Client: The target is an RNA polymerase sigma-70 region 2 domain-containing protein from Cytophagales.

Target sequence: MKNEELFLKKLIQNDKAAVKEIFQANVPLLLKYGHRFTNDVSLVDECLVAVFIDLWKNRATLAQNKSIKIYLLETLRHKIEEKLSQLQLKRA

Starting nanobody: QVQLVESGGGSVQAGGSLRLSCAASGQTFFVFKMGWFRQAPGKEREGVAALHLISGSTYYADSVKGRFTVSLDNAKNTVYLQMNSLKPEDTALYYCAASLNYRAGSLTPEYFHYWGQGTQVTVSA

Computed backbone of the complex, before any changes:
Amino acid sequence: MKNEELFLKKLIQNDKAAVKEIFQANVPLLLKYGHRFTNDVSLVDECLVAVFIDLWKNRATLAQNKSIKIYLLETLRHKIEEKLSQLQLKRA
Amino acid sequence: QVQLVESGGGSVQAGGSLRLSCAASGQTFFVFKMGWFRQAPGKEREGVAALHLISGSTYYADSVKGRFTVSLDNAKNTVYLQMNSLKPEDTALYYCAASLNYRAGSLTPEYFHYWGQGTQVTVSA
């Protein structure tokens, strides 16, 4: 938790390097988790990029009240589920 | 919206060195890879070197391994290609490129979304 507190302080300061560092530290976990939902490498990569964008956009809110790891995992799941639903609708 | 501007090209004798620079501007925060490609007259564009901006991984074509080094100045959003032990076969128009893809193809032009106009490198025997 001390590392998370340090990263949260840097997020409040709009530290772009800190956003990249915390994202990179979680990429192995995010990839493992994302591939539980699909074997489509391109889809997971697209969603992973979207999670990075959301982390940056929501950094101020996240720094106040949330576990970064849980936020990243939940955001990735949501984006993958959206993409899978869109693909299923196109086939129907 | 990413703009890429190459510089540092020129003419050099075989065995010499040049350093190319690629300054990126615009929405560069979301760029995950930057790389260098080259195209000689009458040939297809080929990947030379690339760098992943998050992981720091580097990728090189076999023809340039040990001679070329790609690096990043994060503060300036600038990627460099240090070219040593240059050969006449390295003569080409060198392009900087940027990719929004996280894992896909690091030396494959189809995976790069933004391109510079190119800088000429000429190596004489």

Consultant: All structures here come from models, and all effects on binding are predicted from them, not measured.

Client: Numbering sequentially along each chain, what do F29Y, F30L and F32R do together in the binder's CDR1?

Consultant: The starting design cannot be placed reliably on the target, so these phenylalanines have no known partners. The variant is expected to be a weaker binder. Its placement is also uncertain. Losing aromatic surface or adding charge may hurt, but no single substitution can be blamed.

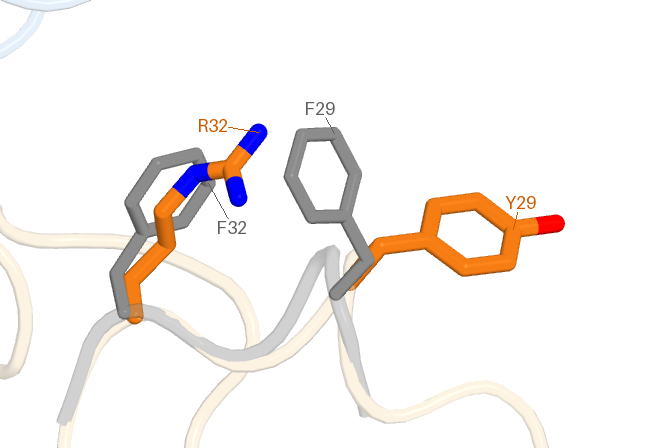
F29Y and F32R, with old side chains gray and new ones orange; target residues, blue when drawn, are too distant to appear. In every panel, a dashed line is a polar contact in that particular model; the text counts only contacts that most of the models share.

Client: What about F29D alone?

Consultant: Phe29 has no defined contacts in the template, meaning the best design so far. The substitution is predicted to be damaging. The binding mode stays unresolved, so I can only suggest that a small carboxylate replaces a hydrophobic ring poorly here.

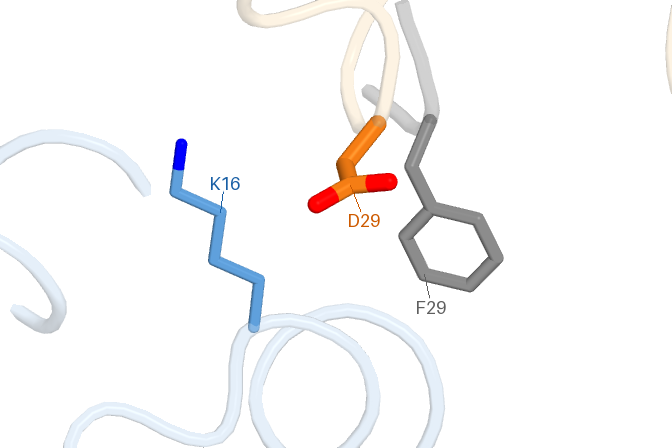
F29D, with the target's Lys16.

Client: And N101L, in CDR3?

Consultant: Asn101's surroundings are likewise unknown. Leucine is predicted to be tolerated, scoring about level with the template, and is not kept. Trading the amide for a hydrocarbon does not settle where the binder sits.

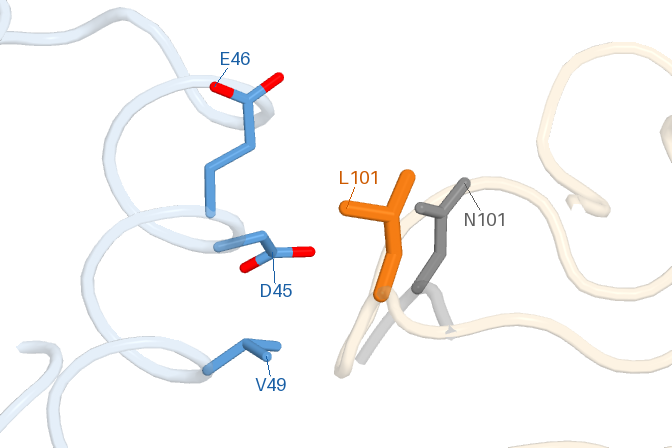
N101L, with the target's Asp45, Glu46 and Val49.

Client: How does I54Q fare in CDR2?

Consultant: Ile54 cannot be assigned a partner either. This variant scores below the template. It still has no dependable position on the target, though the result hints that a polar amide suits this spot less than a hydrophobic group.

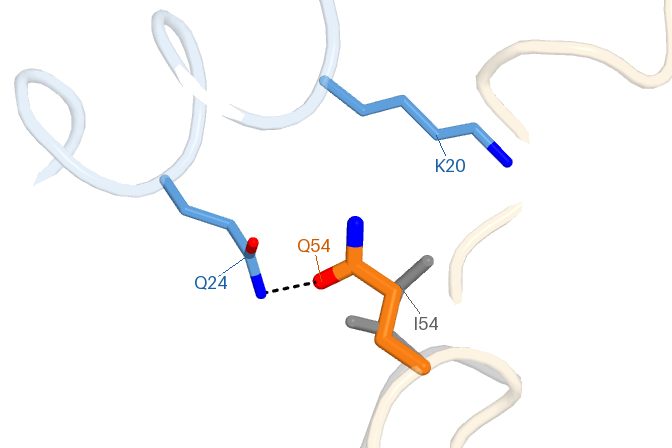
I54Q, with the target's Lys20 and Gln24.

Client: And I54A?

Consultant: Trimming that same isoleucine is predicted to weaken binding. The complex remains poorly defined. Since alanine is nonpolar too, size may matter as well as hydrophobicity.

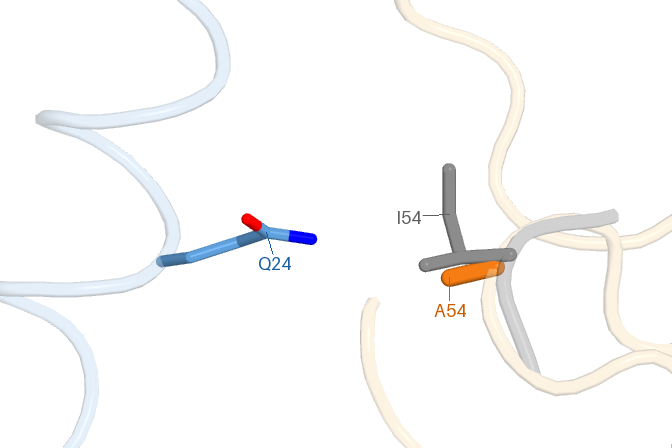
I54A, with the target's Gln24.

Client: What does I54F do?

Consultant: Again starting from the unplaced Ile54, this is predicted to stabilize the complex, and the variant becomes the template. The binder now has a credible position, with Phe54 against the target's Lys20, Phe23 and Phe52. A broad ring can probably reach those aromatics and the lysine's hydrocarbon stem better than isoleucine, glutamine or alanine.

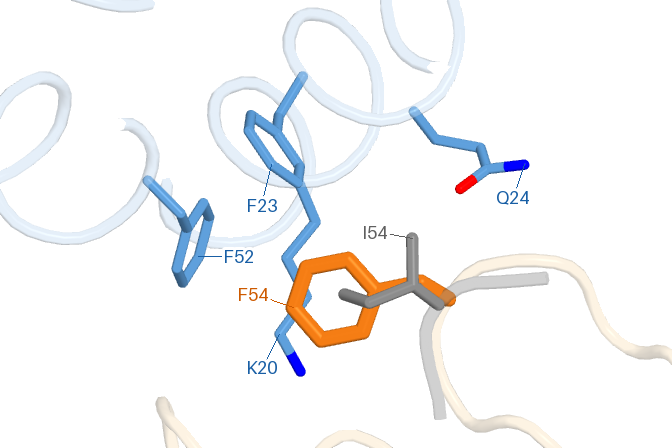
I54F, with the target's Lys20, Phe23, Gln24 and Phe52.

Client: What happens with N101L on this template?

Consultant: Asn101 makes no consistent contact with the target. This time leucine is predicted to be advantageous, and it is carried forward. Leu101 finds no regular partner either, so contacts do not explain the gain. A substitution that is neutral in one background can matter in another.

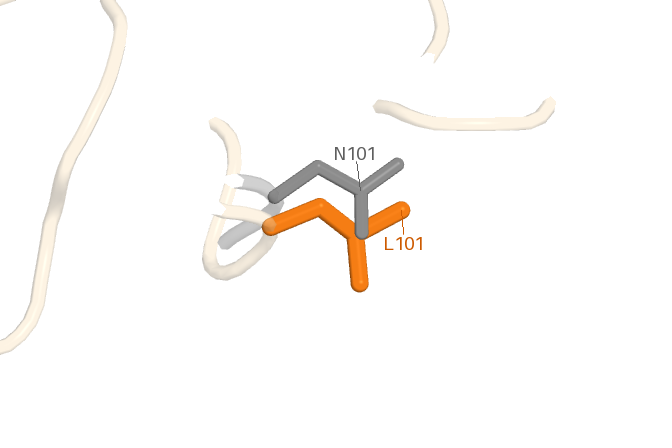
N101L, with no target residue near enough to show.

Client: And its neighbor, L100Q?

Consultant: Leu100 only grazes the target's Val49. The variant scores below the template. Gln100 keeps the same marginal contact, perhaps bringing a polar group near a hydrophobic one with little packing in return.

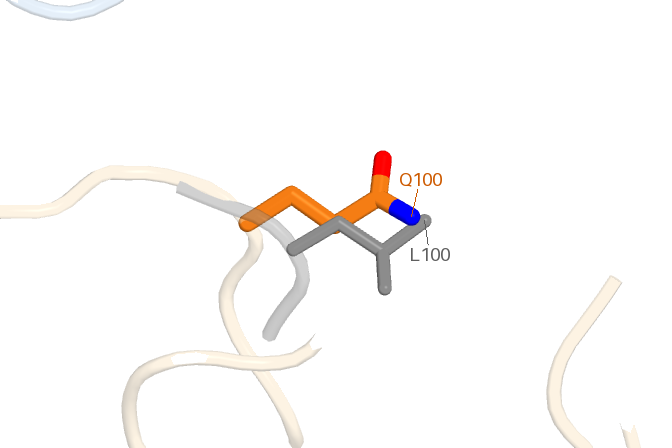
L100Q, with no target residue in range.

Client: What about T28Y in CDR1?

Consultant: Thr28 has no lasting contact with the target. Tyrosine is predicted to weaken binding. The larger side chain gains no partner, and the interface offers no clear reason for the loss.

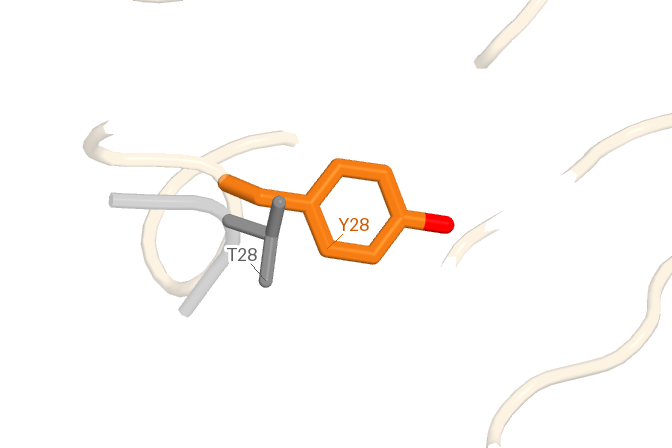
T28Y, with no target residue close enough to draw.

Client: How does S55T in CDR2 compare?

Consultant: Ser55 brushes the target's Gln24. The substitution is predicted to destabilize the complex. Thr55 touches Gln24 just as lightly, so any cost may lie in fitting a branched side chain into the loop beside the binder's Phe54.

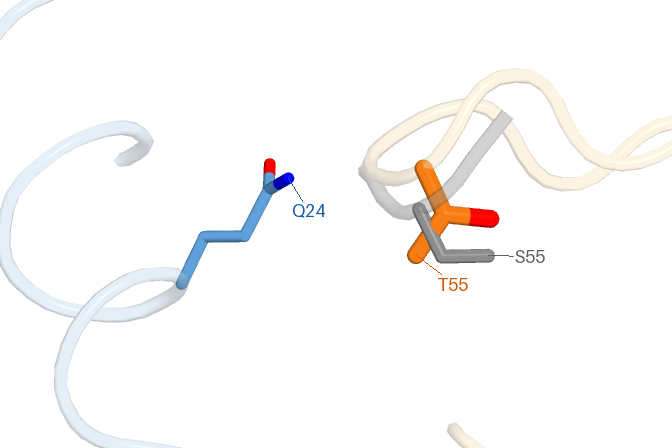
S55T, with the target's Gln24.

Client: Suppose S55L comes with G105P and F112Y in CDR3?

Consultant: Ser55 has its light contact with Gln24, while Gly105 and Phe112 do not reliably reach the target. The variant is expected to be a weaker binder. The new residues repeat that pattern, although the binder's Phe32 now meets the target's Phe23. Proline might strain the loop, but the three effects cannot be separated.

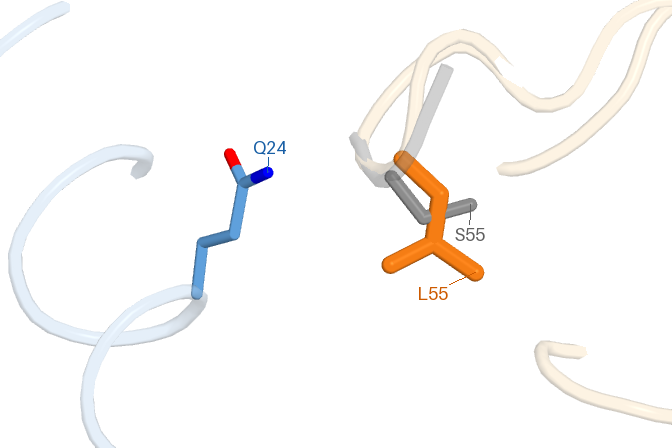
S55L, with the target's Gln24.

Client: What about Y102R in CDR3?

Consultant: Tyr102 hydrogen-bonds to the target's Gln24 and rests against its Val27 and Leu48. Arginine is predicted to be severely damaging. The binder can no longer be placed with confidence, probably because a flexible, charged side chain cannot replace a ring on that hydrophobic patch.

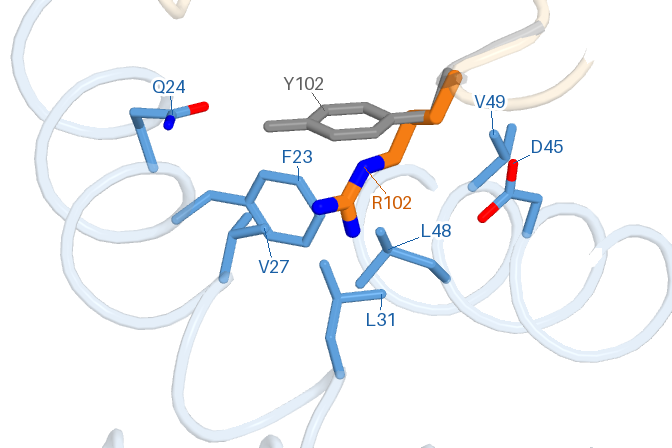
Y102R, with target residues including Gln24, Val27 and Leu48.

Client: And F30M in CDR1?

Consultant: Phe30 lies against the target's Phe52 and Ile53. The variant scores far below the template, and its binding mode becomes uncertain. Methionine is also hydrophobic, which suggests that the ring's flat, rigid shape is what counts.

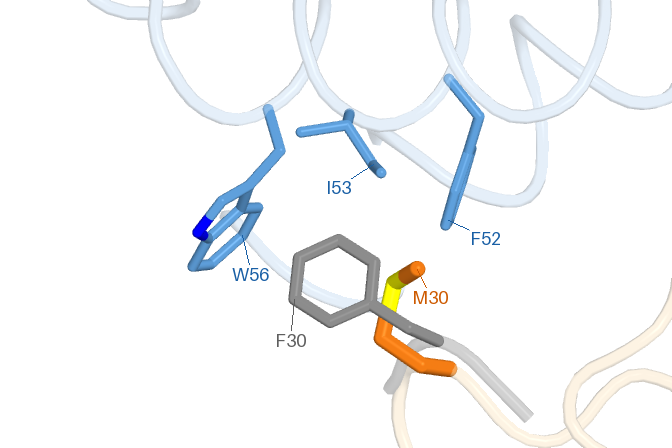
F30M, with the target's Phe52, Ile53 and Trp56.

Client: What do S55T, L100Q and Y102W do together?

Consultant: Ser55 and Leu100 skim the target's Gln24 and Val49, respectively, while Tyr102 hydrogen-bonds to Gln24 and contacts Val27 and Leu48. The combination is predicted to strengthen binding greatly, and all three substitutions enter the template.

Trp102 gives up the hydrogen bond but spreads across the target's Phe23, Gln24, Val27 and Leu48. Gln100 now sits firmly against Val49, while Thr55 still only brushes Gln24. Elsewhere, the binder's Phe32 takes over from Phe54 in contacting Phe23, and Leu101 reaches the target's Asp45 and Glu46.

Because S55T and L100Q each score below the same template alone, the larger indole ring is the likeliest source of the gain. Y102W never appears by itself, however, so the substitutions may depend on each other.

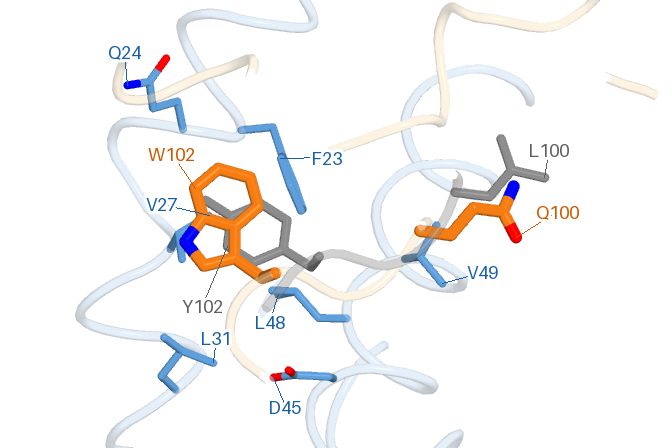
Y102W and L100Q, with target residues including Phe23, Gln24, Val27, Leu48 and Val49.

Client: How does A104G in CDR3 fare?

Consultant: Ala104 contacts the target's Ser42, and its backbone hydrogen-bonds to Asp45. Glycine is predicted to destabilize the complex sharply. Both interactions disappear and the binder shifts. Its Phe30 loses the target's Trp56, Phe32 loses Phe23, and Phe54 loses its backbone hydrogen bond to Gln24.

Phe54 regains Phe23, and the backbones of the binder's Thr28 and Leu53 form hydrogen bonds to Lys20 and Gln24, respectively, but these apparently do not compensate. Alanine's methyl group probably both provides packing and restrains the loop.

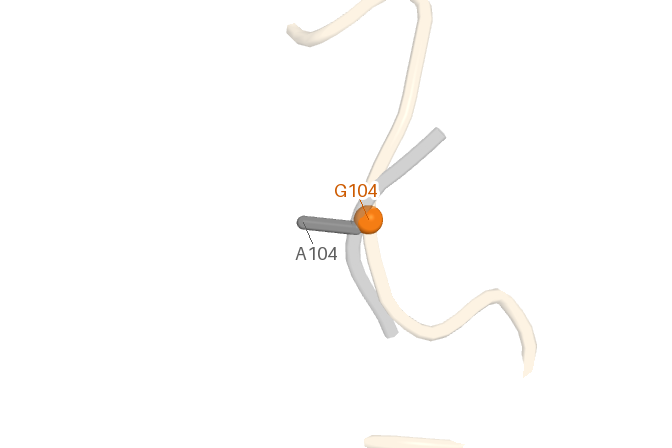
A104G, with no target residue near enough to appear.

Client: And W102F?

Consultant: Trp102 covers the target's Phe23, Gln24, Val27 and Leu48. The variant is expected to be a much weaker binder, and it has no reliable placement. Phenylalanine offers neither tryptophan's breadth nor tyrosine's hydroxyl, so being aromatic seems insufficient here.

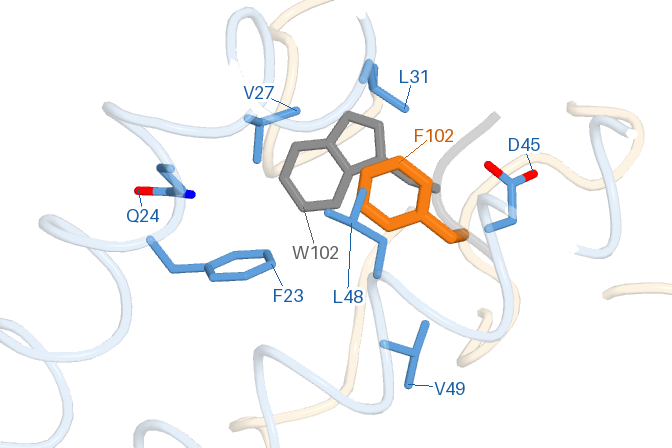
W102F, with target residues including Phe23, Gln24, Val27 and Leu48.

Client: Which design comes out best overall?

Consultant: The one carrying I54F, S55T, L100Q, N101L and Y102W. It is expected to be a far stronger binder than the starting design, with a confidently modelled interface on the target's helices.

Final sequence: QVQLVESGGGSVQAGGSLRLSCAASGQTFFVFKMGWFRQAPGKEREGVAALHLFTGSTYYADSVKGRFTVSLDNAKNTVYLQMNSLKPEDTALYYCAASQLWRAGSLTPEYFHYWGQGTQVTVSA

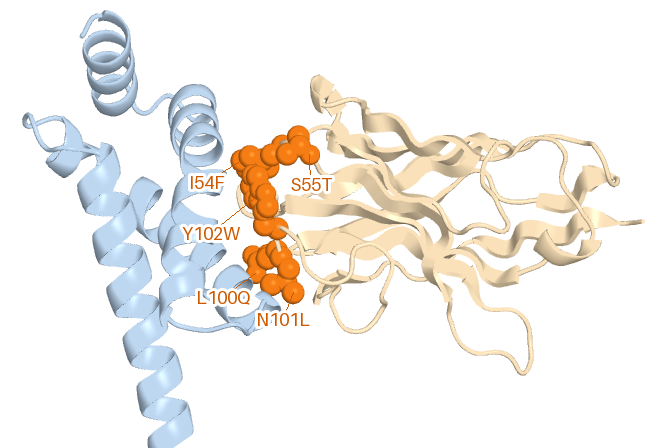
The final complex, with the target pale blue, the binder pale orange and the substituted side chains as orange spheres.

Client: So what does this target want from a binder?

Consultant: The predictions favor aromatic side chains from all three loops on its hydrophobic helical surface. In CDR1, Phe29, Phe30 and Phe32 gather around the target's Phe52, with Phe29 and Phe30 also reaching Trp56. In CDR2, phenylalanine at 54 meets Lys20, Gln24 and Phe52. In CDR3, tryptophan at 102 covers the patch around Val27 and Leu48.

The more polar edge centers on the target's Asp45. The binder's Leu101 lies against it, and the backbones of Arg103 and Ala104 hydrogen-bond to it. Arg103 also forms a salt bridge with Asp45 and a hydrogen bond to the target's His35, though no variant tests that arginine.

The predictions disfavor aspartate at 29, methionine at 30, small or polar residues at 54, arginine or phenylalanine at 102, and glycine at 104. Extra bulk at the peripheral positions 28 and 55 is disfavored on its own, and Thr55 and Gln100 are supported only in combination with Trp102.